# Reading a nanobody interface, edit by edit

The target is a WYL domain-containing protein: MLPSKEFFEGVALKKCVAATYNNTTFKLAPHILYTRHDEMYVDAVPIEKDGQPPREIKLGTFKLSGLKDVRVEDLHFEKSEIFEPAAEKYDGTTLLAIEG

The starting binder is a nanobody, numbered sequentially along its chain: EVQLVESGGGLVQPGGSLRLSCAASGRIFDRYVMAWYRQAPGKGRELVAGIIRVNYTAYADSVKGRFTISRDNAKNTLYLQMNSLRPEDTAVYYCAAIRVYIPGGTYSPSEPYAYWGQGTLVTVSS

Structure prediction before any mutation:
Amino acid sequence: MLPSKEFFEGVALKKCVAATYNNTTFKLAPHILYTRHDEMYVDAVPIEKDGQPPREIKLGTFKLSGLKDVRVEDLHFEKSEIFEPAAEKYDGTTLLAIEG
Amino acid sequence: EVQLVESGGGLVQPGGSLRLSCAASGRIFDRYVMAWYRQAPGKGRELVAGIIRVNYTAYADSVKGRFTISRDNAKNTLYLQMNSLRPEDTAVYYCAAIRVYIPGGTYSPSEPYAYWGQGTLVTVSS
Repeated sequence: MLPSKEFFEGVALKKCVAATYNNTTFKLAPHILYTRHDEMYVDAVPIEKDGQPPREIKLGTFKLSGLKDVRVEDLHFEKSEIFEPAAEKYDGTTLLAIEG
Repeated sequence: EVQLVESGGGLVQPGGSLRLSCAASGRIFDRYVMAWYRQAPGKGRELVAGIIRVNYTAYADSVKGRFTISRDNAKNTLYLQMNSLRPEDTAVYYCAAIRVYIPGGTYSPSEPYAYWGQGTLVTVSS
């Protein structure tokens, strides 16, 4: 499976990415692309969920094959303090992660 | 220290092919991913293709199936094979190296976040 160009760009240049996941619309701050069991995932901080700001900052896990209507936004983000690229979750599986 | 030098641009007829090369002078740290961007007249710069290591590639929808990005690590050279060219592919093409986190990698804090080449013009016209 190949990474989408949008999430490649979003992680590499720290740009927000709009997408739909399970019928919910998001504006995401993608932090890391990685593989698990031959599937590709992005962990991202939602900036908006169904047009609303989130109540708290969380790092969500999104399967790339489940993301639809993907669009890179002309809006940059900074690395979230909750993101730990060296976390065991990503051990040996990281394709691309933001650098702080 | 690191320079990216593109070559291979030129004038080509619709349906034709070109191969772009990007030679890196100096050392590319293994914390950089490589990409091709392009900028058409009056437009913003857009991602055409990106490559992580040698086997993870991403393409703009408009070029999928026609363009192929590849990298030769022994020659420290990035390539873009462009087939079935169309007038809308006319643009200045830029090679880029973009710094990213890779577990276990090393880098100097003084290194730029991104390196960009000067660009090579591709004109697709009869």

All structures and binding changes here are computed predictions, not measurements.

## Mutant 1

The binder's Pro103 rests on target Thr94, and its Tyr107 on target Glu99. Does changing Pro103 to Ser and Tyr107 to Asn help, hurt or make no difference?

The pair is predicted to be about neutral, so the starting design remains the baseline, the best so far. Ser103 has no lasting contact, while Asn107 stays against Glu99 and adds a hydrogen bond to it. Loss and gain may cancel, or neither may matter much.

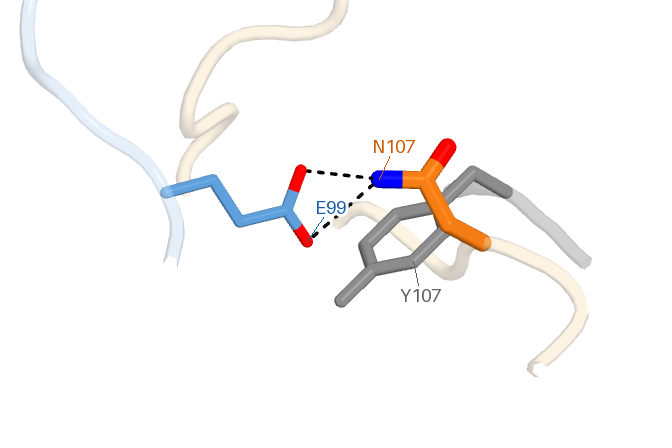
Binder Tyr107 to Asn beside target Glu99, with the old side chain gray, the new one orange and the target blue. Throughout, dashed lines are the polar contacts of just the one model drawn; the discussion ignores those that don't recur across predictions.

## Mutant 2

The binder's Tyr56 lies against target Leu95, while its Gly105 has no steady partner. With Tyr56 to Phe and Gly105 to Val, does the mutant bind more tightly than the baseline?

Yes, far more tightly in the model, and it becomes the baseline. Phe56 still meets Leu95, and Val105 finds no partner. Binder Tyr113 trades its hydrogen bond to the backbone of target Ala12 for one to that of Glu99, and now lies against target Lys14 and Glu99. Binder Pro103 leaves target Thr94. A ring without a hydroxyl may suit the nonpolar leucine, or valine may restrain the CDR3 loop, but the effects cannot be separated.

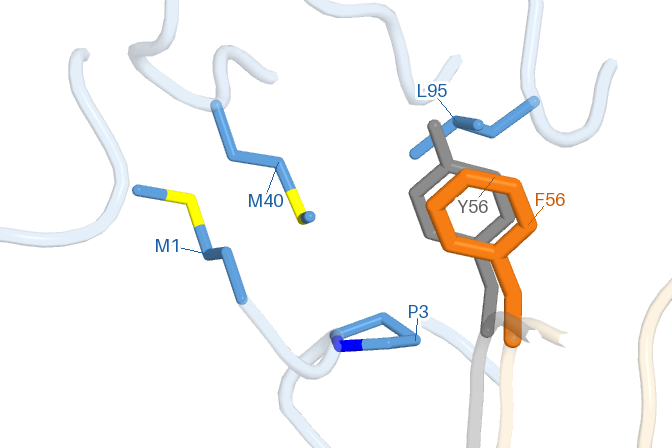
Binder Tyr56 to Phe, with target Met1, Pro3, Met40 and Leu95.

## Mutant 3

Binder Tyr59 grazes target Lys5, and binder Ile98 sits against Ala12 and Leu13 of a target helix. Does changing Tyr59 to Arg and Ile98 to Phe impair binding?

Yes, predicted binding is badly impaired, and both edits are dropped. The new residues keep the same partners. Binder Phe56 and Lys64 reach target Met40 and Met1, respectively, but binder Tyr113 loses its hydrogen bond to target Glu99. The ring may crowd the helix, or arginine may be repelled by the lysine.

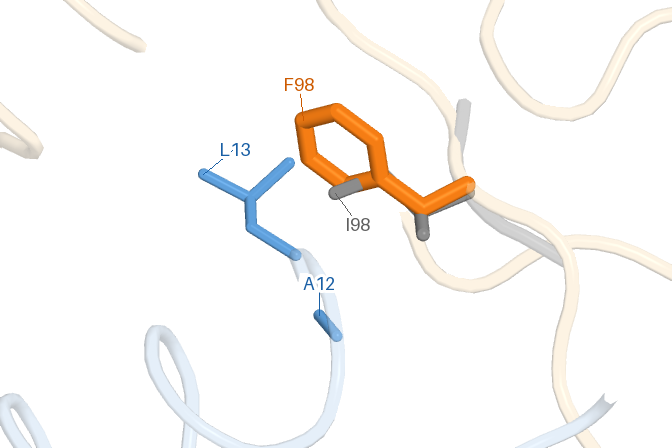
Binder Ile98 to Phe, with target Ala12 and Leu13.

## Mutant 4

Binder Met34 only brushes target Phe8. Binder Tyr101 contacts target Pro85 and Ala97, sharing a backbone-to-backbone hydrogen bond with the latter. If we change Met34 to Val and Tyr101 to Phe, should we expect improvement?

No, expect no meaningful change, so the baseline stands. Val34 remains marginal, while Phe101 keeps the tyrosine's contacts and adds target Ala86 and Glu99. The hydroxyl appears dispensable.

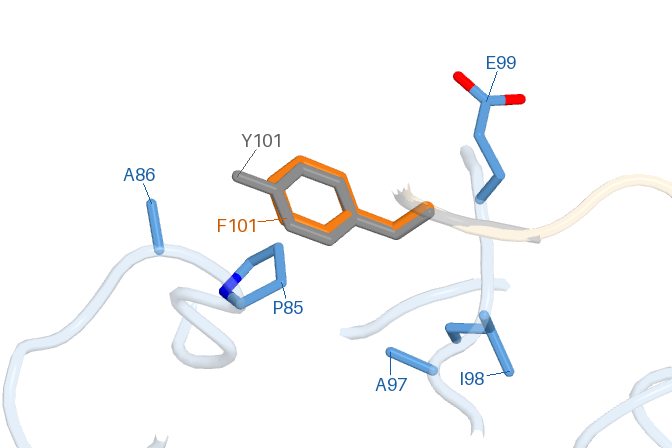
Binder Tyr101 to Phe, with target Pro85, Ala86, Ala97, Ile98 and Glu99.

## Mutant 5

Binder Thr57 skims target Leu2 and Pro3, while binder Tyr101 holds target Pro85 and Ala97. Could Thr57 to Tyr with Tyr101 to Leu give a tighter hold?

No, the predicted hold is far looser, and the pair is discarded. The model cannot place this mutant reliably, so its contacts are unknown. Added bulk at 57 or the missing ring at 101 could be responsible.

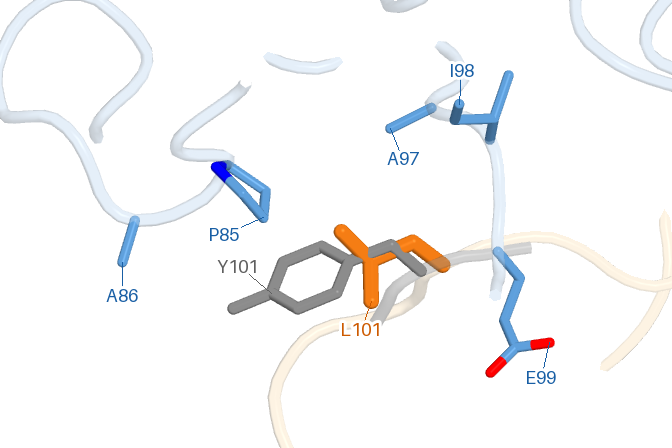
Binder Tyr101 to Leu, with target Pro85, Ala86, Ala97, Ile98 and Glu99.

## Mutant 6

Binder Arg99 forms a salt bridge with target Glu99. How would you rate Arg99 to Phe: helpful, harmful or neutral?

It is very harmful to predicted binding, so arginine stays. Phe99 still touches the glutamate but cannot pair with its charge. Binder Tyr37 also loses its hydrogen bond to target Glu9, and binder Ala58 leaves target Phe8, although binder Tyr113 regains its bond to target Ala12. The lost charge pair is the likeliest cause.

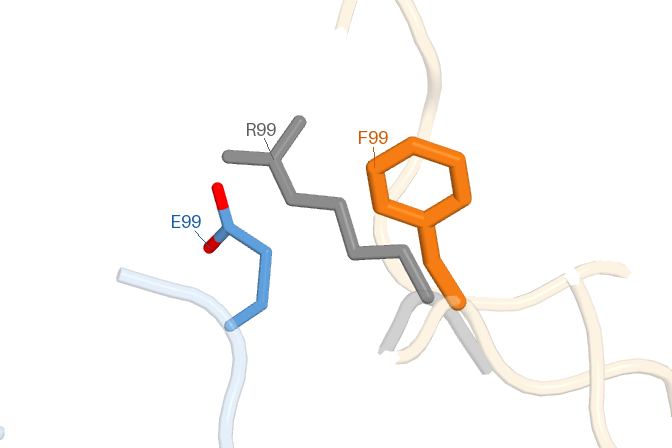
Binder Arg99 to Phe, with target Glu99.

## Mutant 7

Binder Ile98 leans on target Ala12 and Leu13. Does Ile98 to Leu make the nanobody bind more tightly than the baseline?

No, it is predicted to bind about as tightly, and isoleucine is retained. Leu98 meets the same residues, though binder Tyr113 lets go of target Glu99. This patch of helix seems to accept either of these equally sized nonpolar side chains.

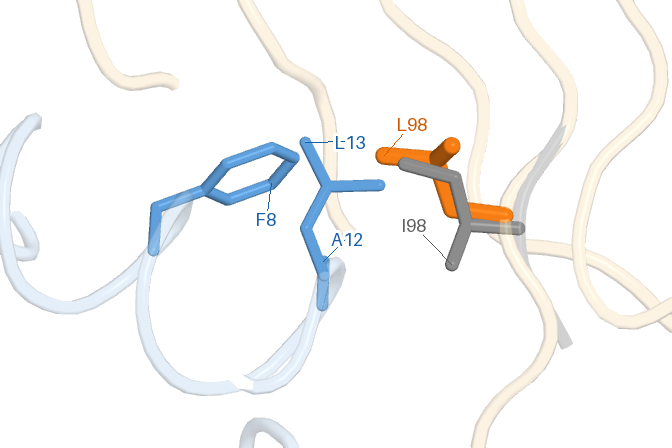
Binder Ile98 to Leu, with target Phe8, Ala12 and Leu13.

## Mutant 8

Binder Gly50 just reaches target Phe8, and binder Ala58 nestles near target Lys5 and Phe8. Do Gly50 to Leu and Ala58 to Gln together impair binding?

Yes, computed binding suffers greatly, and neither is kept. No dependable bound arrangement emerges, so contacts cannot explain the result. Both edits enlarge tiny residues facing the target helix, which may prevent a close approach.

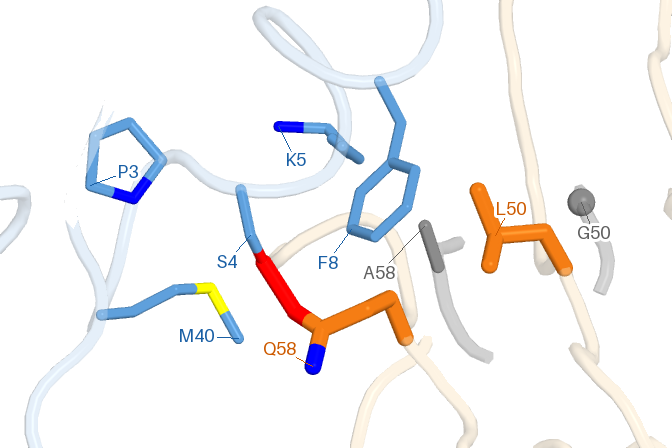
Binder Gly50 to Leu and Ala58 to Gln, with target Pro3, Ser4, Lys5, Phe8 and Met40.

## Mutant 9

Binder Tyr101 spans Pro85 in a target loop and Ala97 in a target strand. If we introduce Tyr101 to Ile alone, should the binder improve?

No, expect a steep decline, which leaves the baseline unchanged. Ile101 keeps both partners and the backbone bond, and adds target Ile98 and Glu99. Binder Pro103 returns to target Thr94, but binder Tyr37 and Tyr113 lose their hydrogen bonds, and Tyr113 leaves target Lys14. Since phenylalanine is tolerated here, a flat ring probably seats the loop better than a branched aliphatic chain.

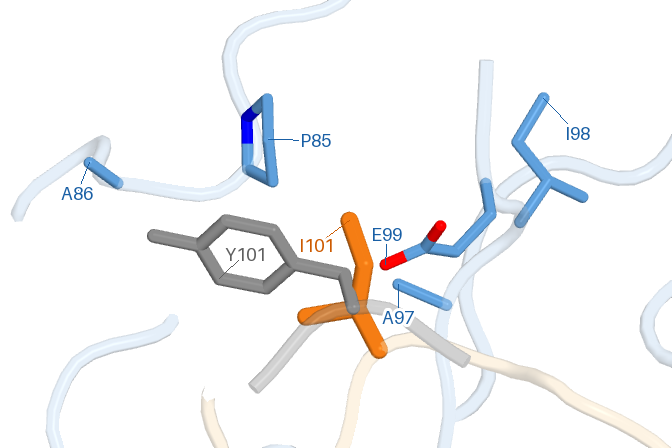
Binder Tyr101 to Ile, with target Pro85, Ala86, Ala97, Ile98 and Glu99.

## Mutant 10

Binder Ile28 makes no persistent target contact, and binder Ala114 grazes target Leu13. Could Ile28 to Thr and Ala114 to Val tighten the hold?

Yes, a tighter hold is predicted, and this mutant becomes the baseline. Thr28 still has no steady partner and Val114 still only grazes Leu13, so the contacts do not explain the gain or show which edit supplies it.

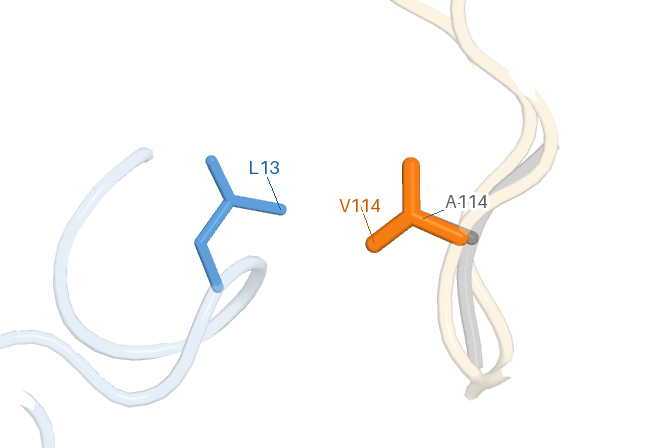
Binder Ala114 to Val, with target Leu13.

## Mutant 11

Binder Gly50 makes only glancing contact with target Phe8. Does Gly50 to Ile help, hurt or change nothing?

It hurts predicted binding severely, and glycine stays. Ile50 now presses on Phe8, but binder Val33, Ala35 and Leu47 all lose touch with that residue. Glycine apparently leaves a hollow for the target's ring, which a bulky side chain would fill. That could also explain mutant 8.

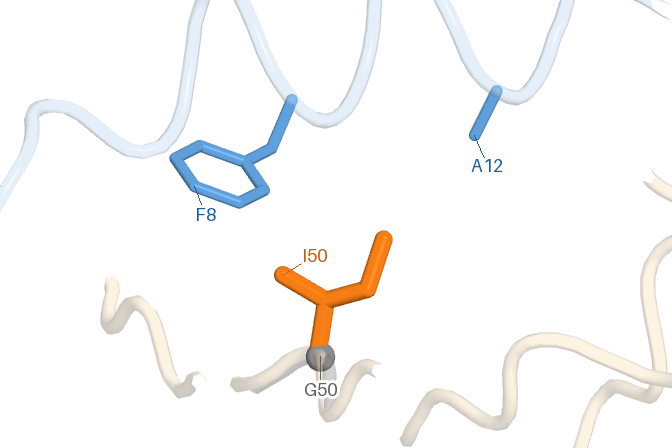
Binder Gly50 to Ile, with target Phe8 and Ala12.

## Mutant 12

Binder Phe56 rests on target Leu95, while binder Ile102 has no regular partner. With Phe56 to Leu and Ile102 to Val, is binding tighter than the baseline's?

No, it is modelled as far weaker, and the edits are set aside. Leu56 keeps Leu95 and adds target Met1 and Leu2, Val102 stays unengaged, and binder Tyr37 loses its hydrogen bond to target Glu9. Losing the ring at 56 is a plausible cause, though the edit at 102 may contribute.

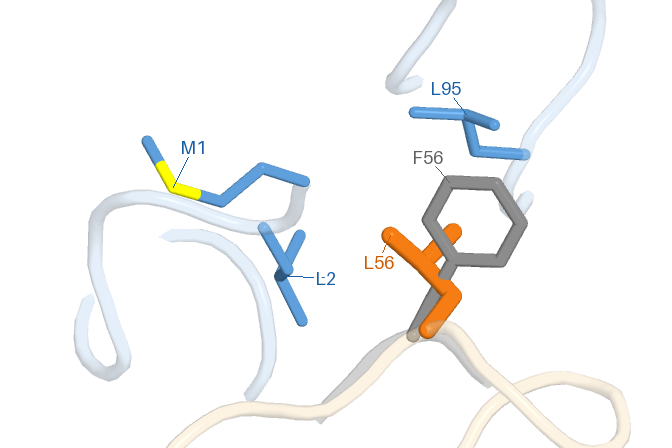
Binder Phe56 to Leu, with target Met1, Leu2 and Leu95.

## Mutant 13

Binder Ile52 touches a nonpolar cluster of target Phe8, Leu95 and Leu96. Does Ile52 to Thr impair binding?

No, it improves predicted binding and joins the baseline. Thr52 keeps Phe8 and Leu95 but releases Leu96, and binder Ala35 leaves Phe8. Meanwhile binder Val54 reaches Leu95, and binder Phe56 gains target Leu33 and Met40. The smaller, more polar residue may let the CDR2 loop settle against the target's strands.

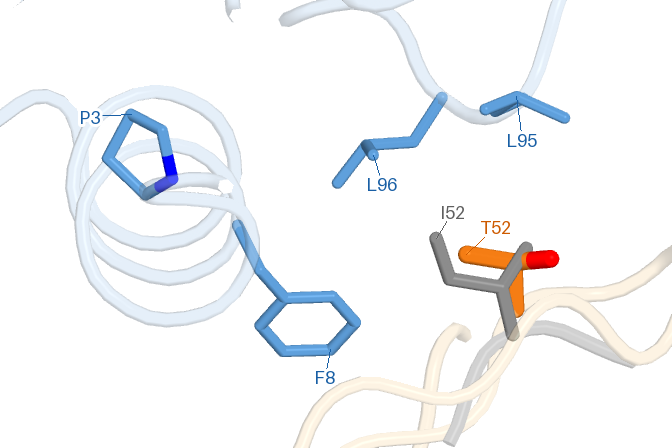
Binder Ile52 to Thr, with target Pro3, Phe8, Leu95 and Leu96.

## Mutant 14

Binder Thr52 now meets target Phe8 and Leu95, and binder Tyr101 still meets target Pro85 and Ala97. Should we expect a gain from Thr52 to Val with Tyr101 to Arg?

No, expect a large decline, so neither is carried forward. Val52 swaps Leu95 for target Leu96, while binder Val33 loses Leu96 and binder Val54 loses Leu95. Arg101 preserves the tyrosine's partners and backbone bond. Valine may undo the fit that threonine allows, arginine may be a poor substitute for a ring, or both.

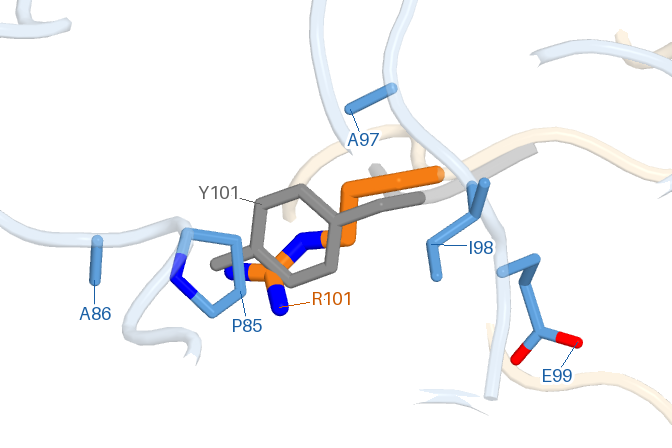
Binder Tyr101 to Arg, with target Pro85, Ala86, Ala97, Ile98 and Glu99.

## Mutant 15

Binder Ala58 tucks against Ser4, Lys5 and Phe8 of the target helix. Could Ala58 to Trp give a firmer grip?

No, the computed grip is looser, and alanine remains. Trp58 keeps those partners and adds target Leu33, Leu95 and Leu96. However, binder Val33, Thr52 and Val54 lose Leu96, Phe8 and Leu95, respectively. The large ring seems to gain its contacts by displacing its neighbors.

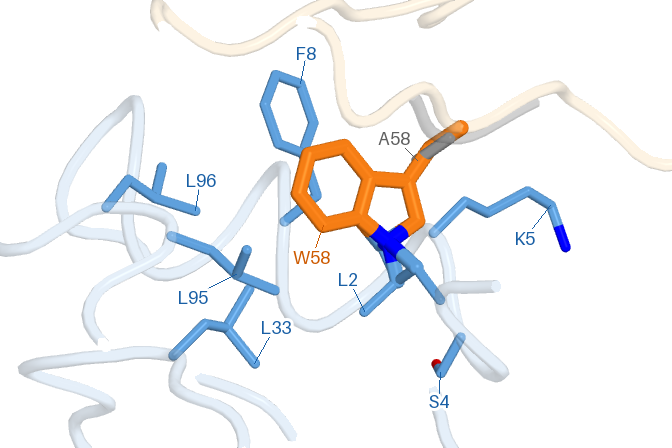
Binder Ala58 to Trp, with target Leu2, Ser4, Lys5, Phe8, Leu33, Leu95 and Leu96.

## Mutant 16

Binder Ile51 lightly brushes target Phe8, and binder Ile98 contacts target Ala12 and Leu13. Is Ile51 to Val with Ile98 to Leu helpful, harmful or neutral?

The pair is predicted to be harmful, and the baseline holds. Both positions keep their partners, but binder Tyr37 loses its hydrogen bond to target Glu9. Ile98 to Leu alone is neutral in mutant 7, so suspicion falls on Val51, although that comparison uses an earlier baseline.

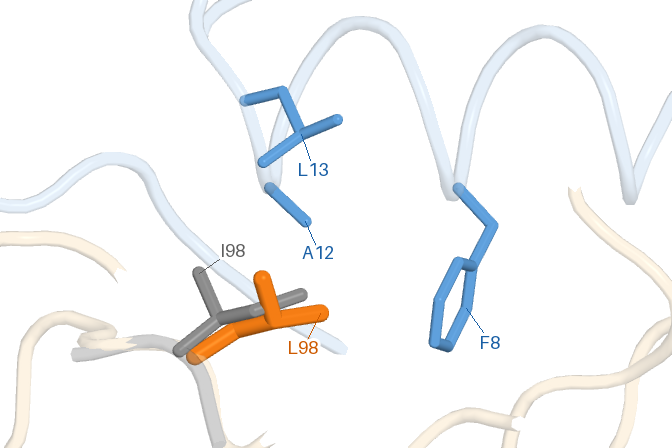
Binder Ile98 to Leu, with target Phe8, Ala12 and Leu13.

## What the predictions favor

The best design overall is mutant 13, predicted to bind far better than the start. It carries Ile28 to Thr, Ile52 to Thr, Tyr56 to Phe, Gly105 to Val and Ala114 to Val.

Its sequence is: EVQLVESGGGLVQPGGSLRLSCAASGRTFDRYVMAWYRQAPGKGRELVAGITRVNFTAYADSVKGRFTISRDNAKNTLYLQMNSLRPEDTAVYYCAAIRVYIPGVTYSPSEPYVYWGQGTLVTVSS

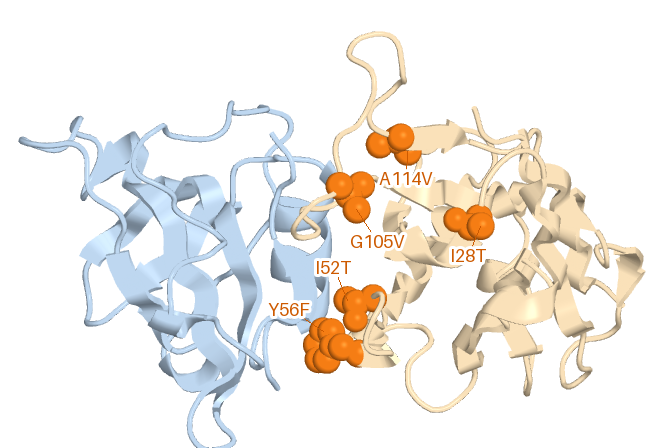
The final complex, with the target pale blue, the binder pale orange and side chains that differ from the start as orange spheres.

In this confidently modelled interface, binder Val33, Leu47, Thr52 and Ala58 surround target Phe8. The predictions favor leaving room here, with glycine at binder position 50, alanine at 58 and threonine at 52. Nearby, the binder's nonpolar Val54 and Phe56 cover target Leu95, with the ring extending to target Leu33 and Met40.

In CDR3, they favor a medium aliphatic side chain at 98 against target Ala12 and Leu13, arginine at 99 to pair with target Glu99, and an aromatic ring at 101 beside target Pro85 and Ala97. The hydrogen bond from binder Tyr37 to target Glu9 also looks worth preserving, since several poorer mutants lose it.

The predictions argue against bulk at binder positions 50 and 58, removing the charge at 99, and giving up the ring at 101 or, less certainly, at 56. They favor side chains that let their neighbors stay seated over those that simply touch more of the target.